The target is a TfoX N-terminal domain-containing protein from Flavobacteriaceae.

Target sequence: MKVTEGFLAYVLDQLAQWEGVYTQKMFGGVGLFYEGLMFGLVYNDSVALKVDLSNQSKYIAAGEAPITVFKTNTPLPSYYTVPGSVFENASDFVSWAKESYQIQVQKL

Starting nanobody, numbered sequentially along the chain: EVQLVESGGGLVQPGGSLTLSCAASGFTIRSNLTAWYRQAPGKKRELVAGISPSGDTEYMDSVKGRFTISRDNAKNSVYLQMNSLRAEDTAVYYCATFDPFGTLTALPSGMLWGQGTLVTVSS

Computed backbone of the complex, before any changes:
Amino acid sequence: MKVTEGFLAYVLDQLAQWEGVYTQKMFGGVGLFYEGLMFGLVYNDSVALKVDLSNQSKYIAAGEAPITVFKTNTPLPSYYTVPGSVFENASDFVSWAKESYQIQVQKL
Amino acid sequence: EVQLVESGGGLVQPGGSLTLSCAASGFTIRSNLTAWYRQAPGKKRELVAGISPSGDTEYMDSVKGRFTISRDNAKNSVYLQMNSLRAEDTAVYYCATFDPFGTLTALPSGMLWGQGTLVTVSS
């Protein structure tokens, strides 16, 4: 399963107001990075963001769950798919993405 | 505490072979996605080969049929067997792991990188 160019371009367009976001190809997908820290990923035309106890409840309340990857549908417990309503609103998506970035900053 | 250490790089003639090793310490390599990347001077770092926790493998097109990634869980290590080496394979090779469960405290970026091992293919 691969990431389509069109979907990846759309994800990056939604993040465009946040200057400095870059990508790195990973096994089967694409990692989303800011200042050396991975805050999200794109796999099989889904986008997911880093989650911990600080932001988990709103993902669960929206019906989201850990993204699954590989042929085996392996869940990534700390990366949840993003609600469509959030993803399609660039300001909201950037806000949620920056929260995920801050989770990674706090681990430094 | 947690680290990856690459070894096995060196000078080899075109058509030759090398085996790169990536030893993990402080965590169990089997539970992670592990991949080999390489970076030649003046080029971007590129994904060469990867192996998933379930053993699924992936290769960049230019190395398919020549390189084989494998994992030895007893030695907590991942290997890259490189055969039929070419000058364009010259690069620093990096081992990297991604923690799909988000449980390793030493991986705030989501990726752990080794320091690299130099492979030079030259006649």

None of these binders has been made or tested, so every structure and binding effect here is a prediction.

Does changing the binder's glutamate 58 to tyrosine improve on the starting design? No, predicted binding declines. Glu58, in CDR2, rests against the target's Phe27 and hydrogen-bonds to the backbone of neighbouring Gly28. With tyrosine, no reliable binding pose emerges, perhaps because a rigid ring cannot reproduce that bond.

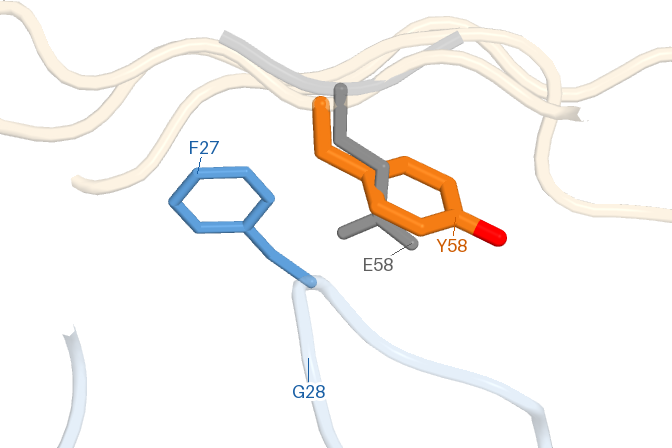
Glutamate 58 to tyrosine beside target Phe27 and Gly28, with the old side chain gray, the new one orange and target residues blue. Dashes in these pictures mark polar contacts in a single prediction; the text goes by what most predictions agree on, which may be fewer bonds.

Do leucine 33 to histidine and methionine 111 to valine push affinity up or down? Down, the prediction says. Leu33 in CDR1 touches the target's Phe27 and Phe70, while Met111 in CDR3 touches its Met26. The variant cannot be placed with confidence. A polar ring and a shorter side chain could each weaken these hydrophobic contacts.

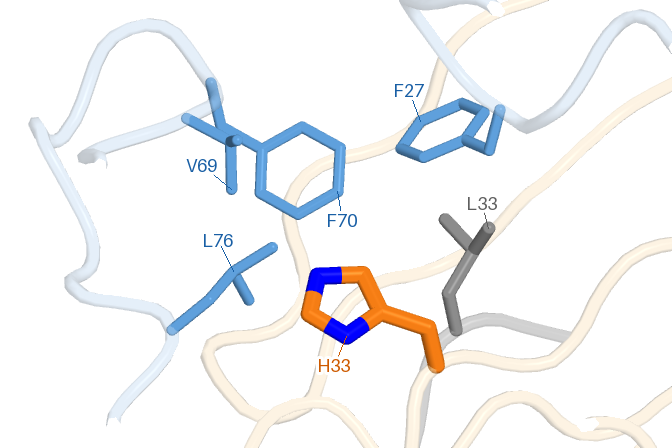
Leucine 33 to histidine near target Phe27 and Phe70.

Does phenylalanine 98 to tryptophan undermine what the starting design does well? No, it builds on it, improving predicted binding to become the working design. This CDR3 residue keeps its contacts with the target's Met26 and Met38 and now reaches Leu41, Leu76 and Tyr79. The larger ring probably fills this hydrophobic patch more completely. The binder's Met111 also gains target Phe33.

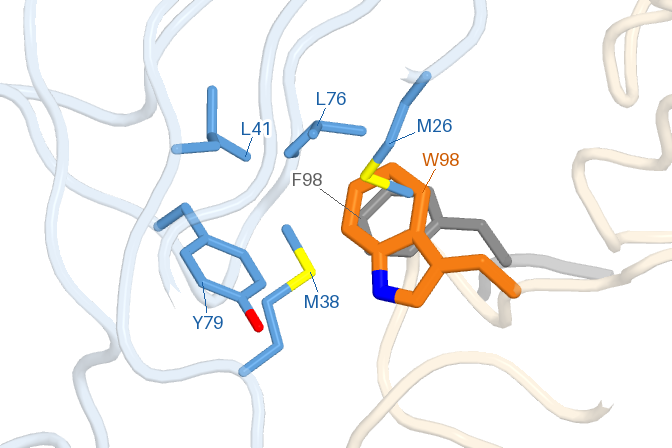
Phenylalanine 98 to tryptophan among target Met26, Met38, Leu41, Leu76 and Tyr79.

Do glycine 50 to tyrosine and tryptophan 98 to methionine improve on the working design? No, predicted binding declines sharply, and the pose becomes uncertain. Gly50 in CDR2 only grazes the target's Phe27, but there may be no room for a ring. Methionine, meanwhile, lacks tryptophan's broad face. Either substitution could be responsible.

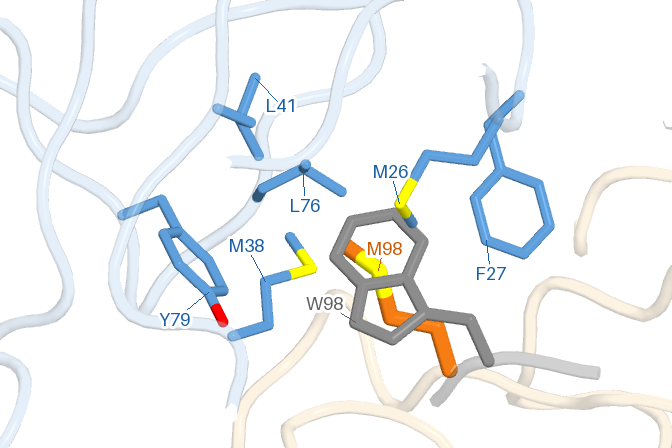
Tryptophan 98 to methionine near target Met26, Met38 and Leu76.

Which way does affinity move when aspartate 56 to methionine accompanies tryptophan 98 to methionine? Far down, as modelled. In CDR2, Met56 settles against the target's Phe70 and Lys71, which aspartate only brushes. Met98 keeps target Met26 and Met38 but gives up Leu41, Leu76 and Tyr79. That smaller footprint is a plausible cost, though position 56 may contribute too.

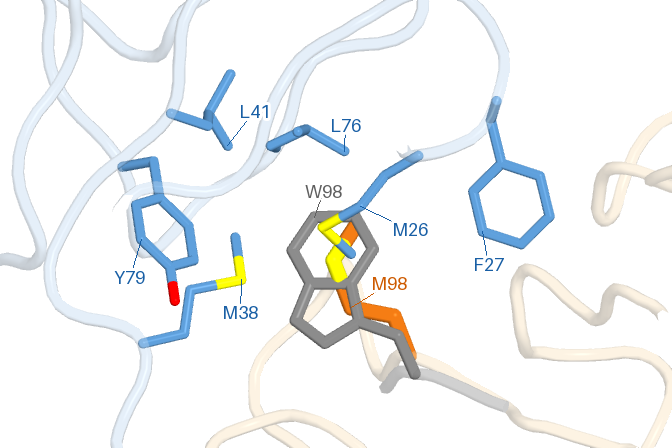
Tryptophan 98 to methionine near target Leu41, Leu76 and Tyr79.

Does serine 109 to asparagine undermine the working design? No, predicted binding keeps pace. This CDR3 position retains its backbone-to-backbone hydrogen bond with the target's Met38, and adds hydrogen bonding to Gln104 and contact with Lys107 on a target helix. The new bonds may merely replace bonds to water. Serine stays.

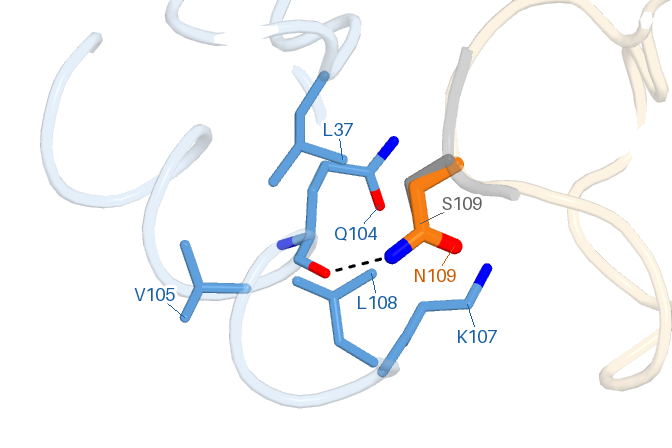
Serine 109 to asparagine beside target Gln104 and Lys107.

Does serine 31 to threonine improve binding? Yes, predicted binding improves, and the substitution is carried forward. Neither residue makes a lasting target contact from this CDR1 position. Elsewhere, framework Leu47 gains the target's Lys25, and the binder's Phe101 loses target Pro77. These contacts do not explain the gain.

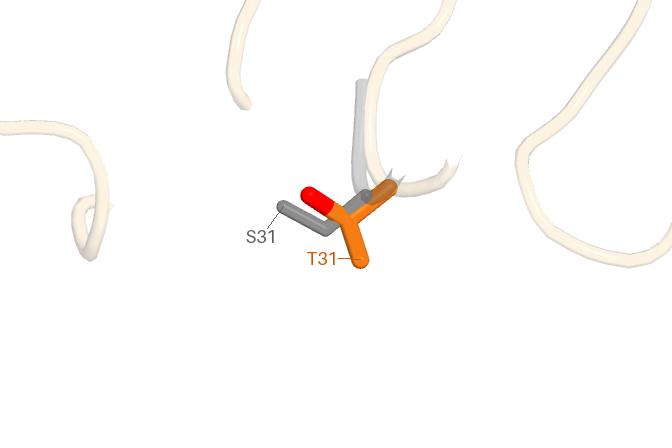
Serine 31 to threonine, with no target residue close enough to draw.

Do leucine 33 to isoleucine and proline 100 to phenylalanine raise or lower affinity? They are predicted to lower it. Ile33 keeps the target's Phe27 and Phe70, while Phe100 in CDR3 extends beyond target Leu76 to Met38, Leu41 and Phe70. Among other shifts, however, the binder's Glu58 loses its bond to target Gly28, and Trp98 loses target Tyr79. The added packing may come at the expense of the existing fit.

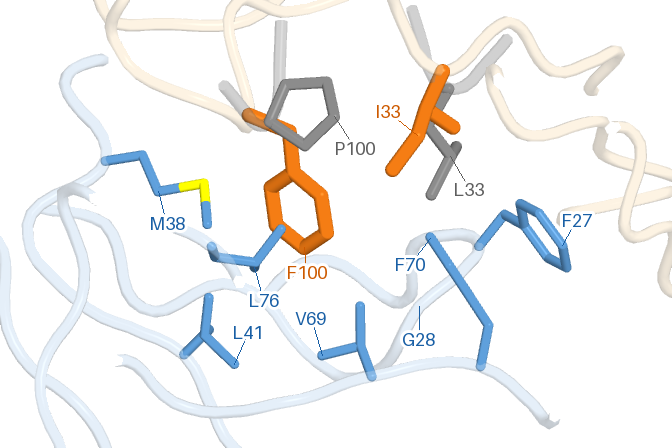
Proline 100 to phenylalanine and leucine 33 to isoleucine near target Phe27, Met38, Phe70 and Leu76.

Do leucine 33 to tyrosine and leucine 107 to phenylalanine undermine the working design? No, they build on it in the prediction, and both are kept. Tyr33 still touches the target's Phe27 and Phe70, adds Met26 and hydrogen-bonds to the Phe27 backbone. A ring with a polar tip seems well suited to this loop. Position 107 in CDR3 has no stable target contact before or after, so tyrosine is the likelier contributor, though this variant cannot separate them.

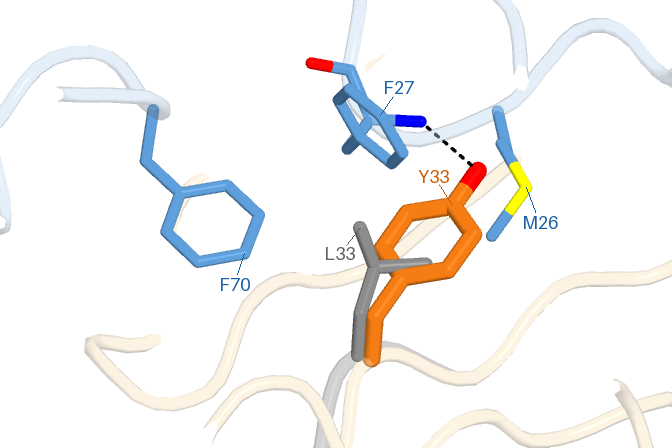
Leucine 33 to tyrosine beside target Met26, Phe27 and Phe70.

Is binding better with tyrosine 33 to leucine and tryptophan 98 to phenylalanine? No, predicted binding falls steeply. Back at its starting residue, position 33 loses the target's Met26 and the bond to its Phe27 backbone. Position 98 loses target Phe27 and Leu76, although it picks up Tyr79. Both reversions may loosen the centre of the interface.

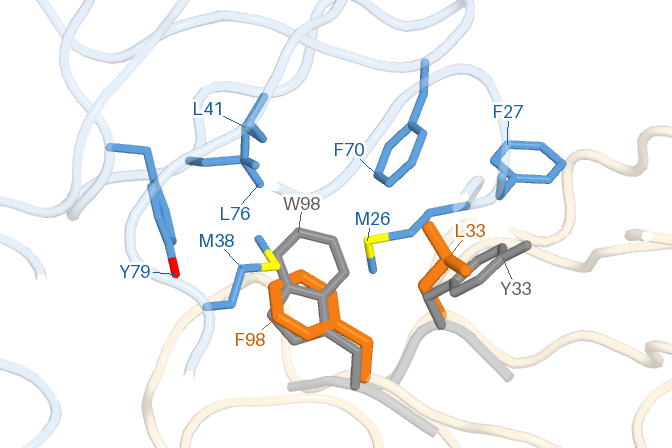
Tryptophan 98 to phenylalanine and tyrosine 33 to leucine near target Met26, Phe27, Met38 and Phe70.

Does tryptophan 98 to phenylalanine alone push affinity up or down? Far down, by prediction, even with Tyr33 in place. The smaller ring keeps the target's Met26, Phe27 and Met38 but no longer reaches Leu76, which the binder's Phe101 also loses. Ring size appears to matter here, beyond simply being aromatic.

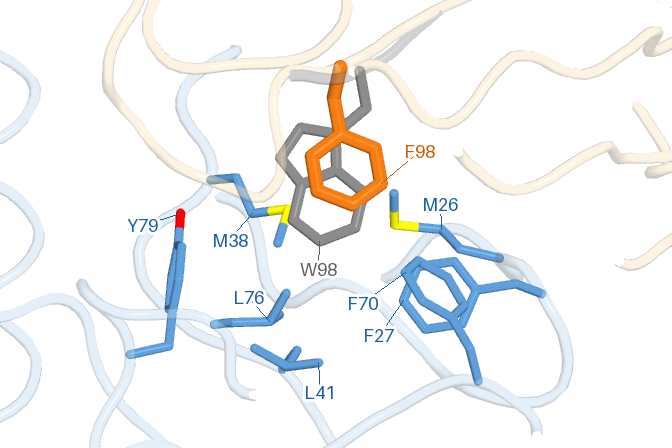
Tryptophan 98 to phenylalanine near target Met26, Phe27, Met38 and Leu76.

Does aspartate 56 to leucine undermine the working design? Yes, it severely undermines predicted binding. Aspartate now lies against the target's Lys71, where its negative charge may help. Leucine contacts target Phe27 and Phe70 instead, and the binder's Tyr33 loses both its hydrogen bond and target Met26. A hydrophobic side chain here seems to disturb its neighbours.

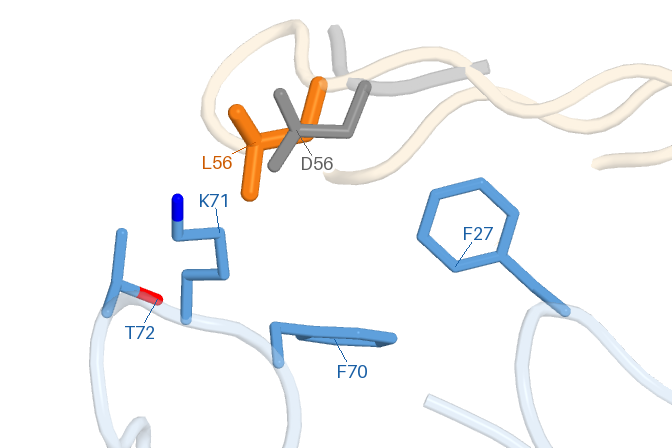
Aspartate 56 to leucine near target Phe27, Phe70, Lys71 and Thr72.

Does serine 109 to threonine improve binding? No, modelled binding declines. Threonine touches the target's Gln104 and Lys107, but the hydrogen bonds to the backbones of target Met38 and Gln104 disappear, and its own backbone bonds to Gln104 instead. Branching so close to the main chain may shift this part of CDR3.

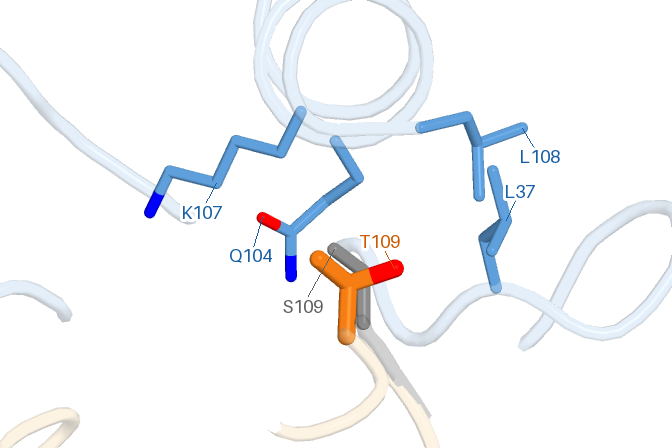
Serine 109 to threonine beside target Gln104 and Lys107.

Which way does tryptophan 98 to asparagine move affinity? The prediction is a large drop. Asparagine only skims the target's Met26 and Met38 and loses Phe27 and Leu76. A small polar amide is probably poor cover for such a wide hydrophobic surface.

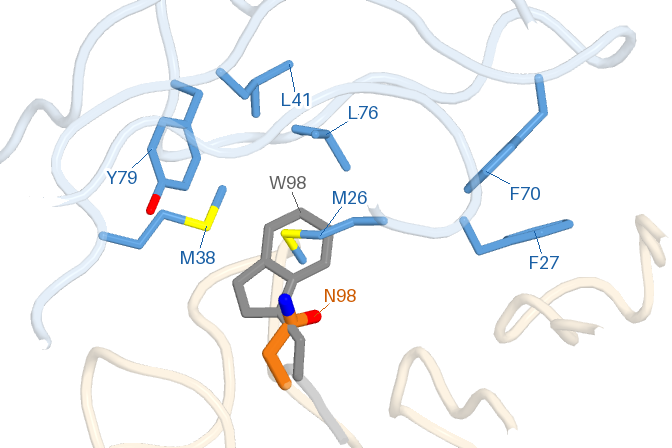
Tryptophan 98 to asparagine near target Met26, Phe27, Met38 and Leu76.

Do aspartate 56 to glutamine and proline 100 to leucine undermine the working design? Yes, predicted binding is far weaker. Gln56 is left with only a glancing contact to the target's Lys71, and Leu100 trades target Phe70 for Met38 and Leu76. The binder's Trp98 loses Leu76 in turn. Lost charge, lost proline rigidity or crowding of the tryptophan could each contribute.

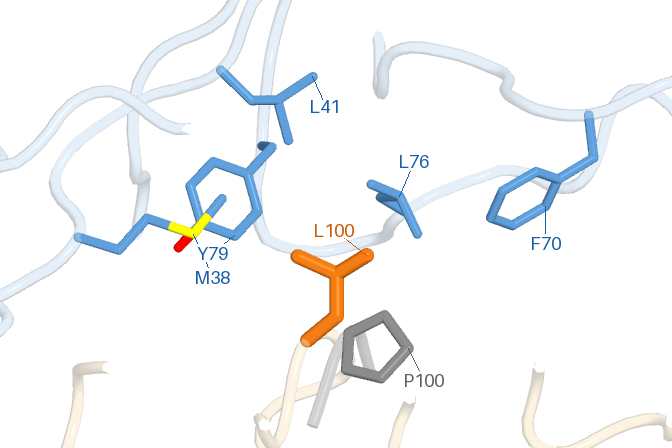
Proline 100 to leucine near target Met38, Phe70 and Leu76.

Is binding improved by glutamate 58 to methionine with tryptophan 98 to leucine? No, it is predicted to decline greatly, and no dependable pose is found. Methionine cannot replace glutamate's hydrogen bonds to the target backbone at Phe27 and Gly28, and leucine offers less surface than tryptophan. Both losses probably matter.

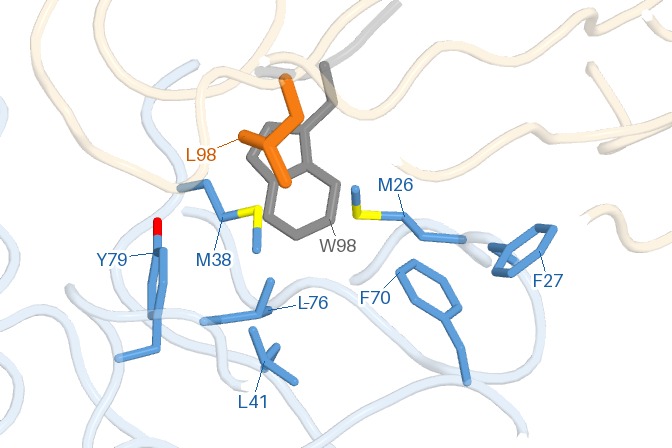
Tryptophan 98 to leucine near target Met26, Phe27, Met38 and Leu76.

Do tyrosine 33 to leucine and serine 109 to methionine send affinity up or down? Computed affinity goes far down. Leu33 loses the target's Met26, and neither it nor the binder's Glu58 bonds to the target's Phe27 backbone. Met109 keeps the backbone bond to target Met38 and touches Gln104 and Lys107, but no longer hydrogen-bonds to Gln104. Lost polar anchoring at either site may explain the drop.

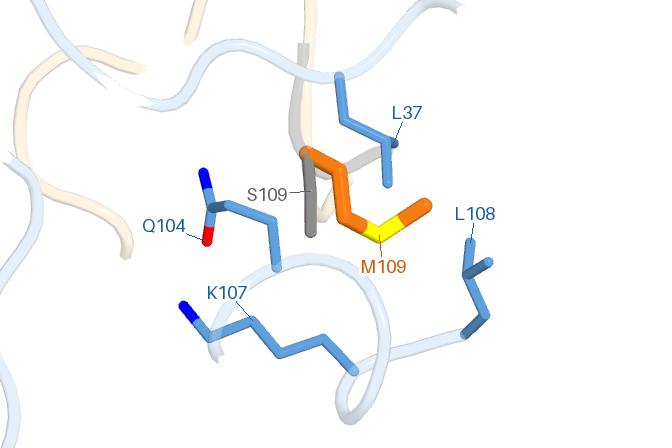
Serine 109 to methionine beside target Gln104 and Lys107.

The best design overall carries serine 31 to threonine, leucine 33 to tyrosine, phenylalanine 98 to tryptophan and leucine 107 to phenylalanine. It has a confidently modelled interface and is predicted to bind far better than the start.

Final sequence: EVQLVESGGGLVQPGGSLTLSCAASGFTIRTNYTAWYRQAPGKKRELVAGISPSGDTEYMDSVKGRFTISRDNAKNSVYLQMNSLRAEDTAVYYCATWDPFGTLTAFPSGMLWGQGTLVTVSS

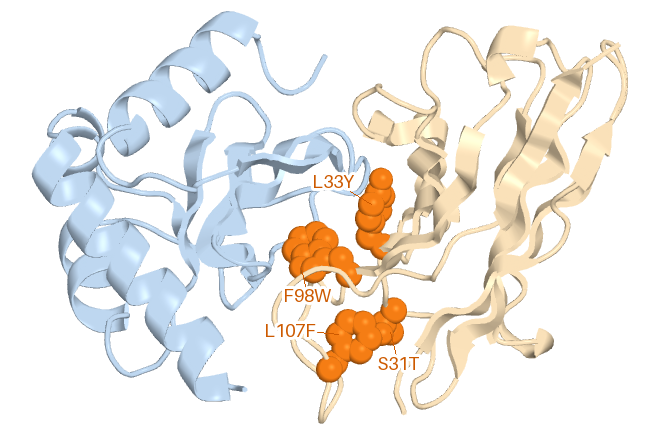
The final complex, with the target pale blue, the binder pale orange and the substituted side chains as orange spheres.

The predictions favor a binder that covers the target's hydrophobic Met26, Phe27, Met38, Phe70 and Leu76 while hydrogen-bonding to the nearby backbone. The clearest preference is for tryptophan at binder position 98, where every variant with a smaller residue fares worse. Tyrosine at 33 appears to supply both packing and a hydrogen bond, although it is never changed alone. Around this core, the predictions favor glutamate at 58 for the target's Phe27 and Gly28 backbone, aspartate at 56 beside its Lys71, and serine or asparagine at 109 for its Met38 and Gln104. Threonine at 31 helps for reasons the contacts do not reveal.

They argue against shrinking position 98, replacing the acidic residues at 56 and 58, or putting threonine at 109. Bulky residues at 50 and 100 also look unpromising, though they appear only in paired substitutions. Extra hydrophobic contact tends not to pay when the existing hydrogen bonds to the target's backbone are lost along the way.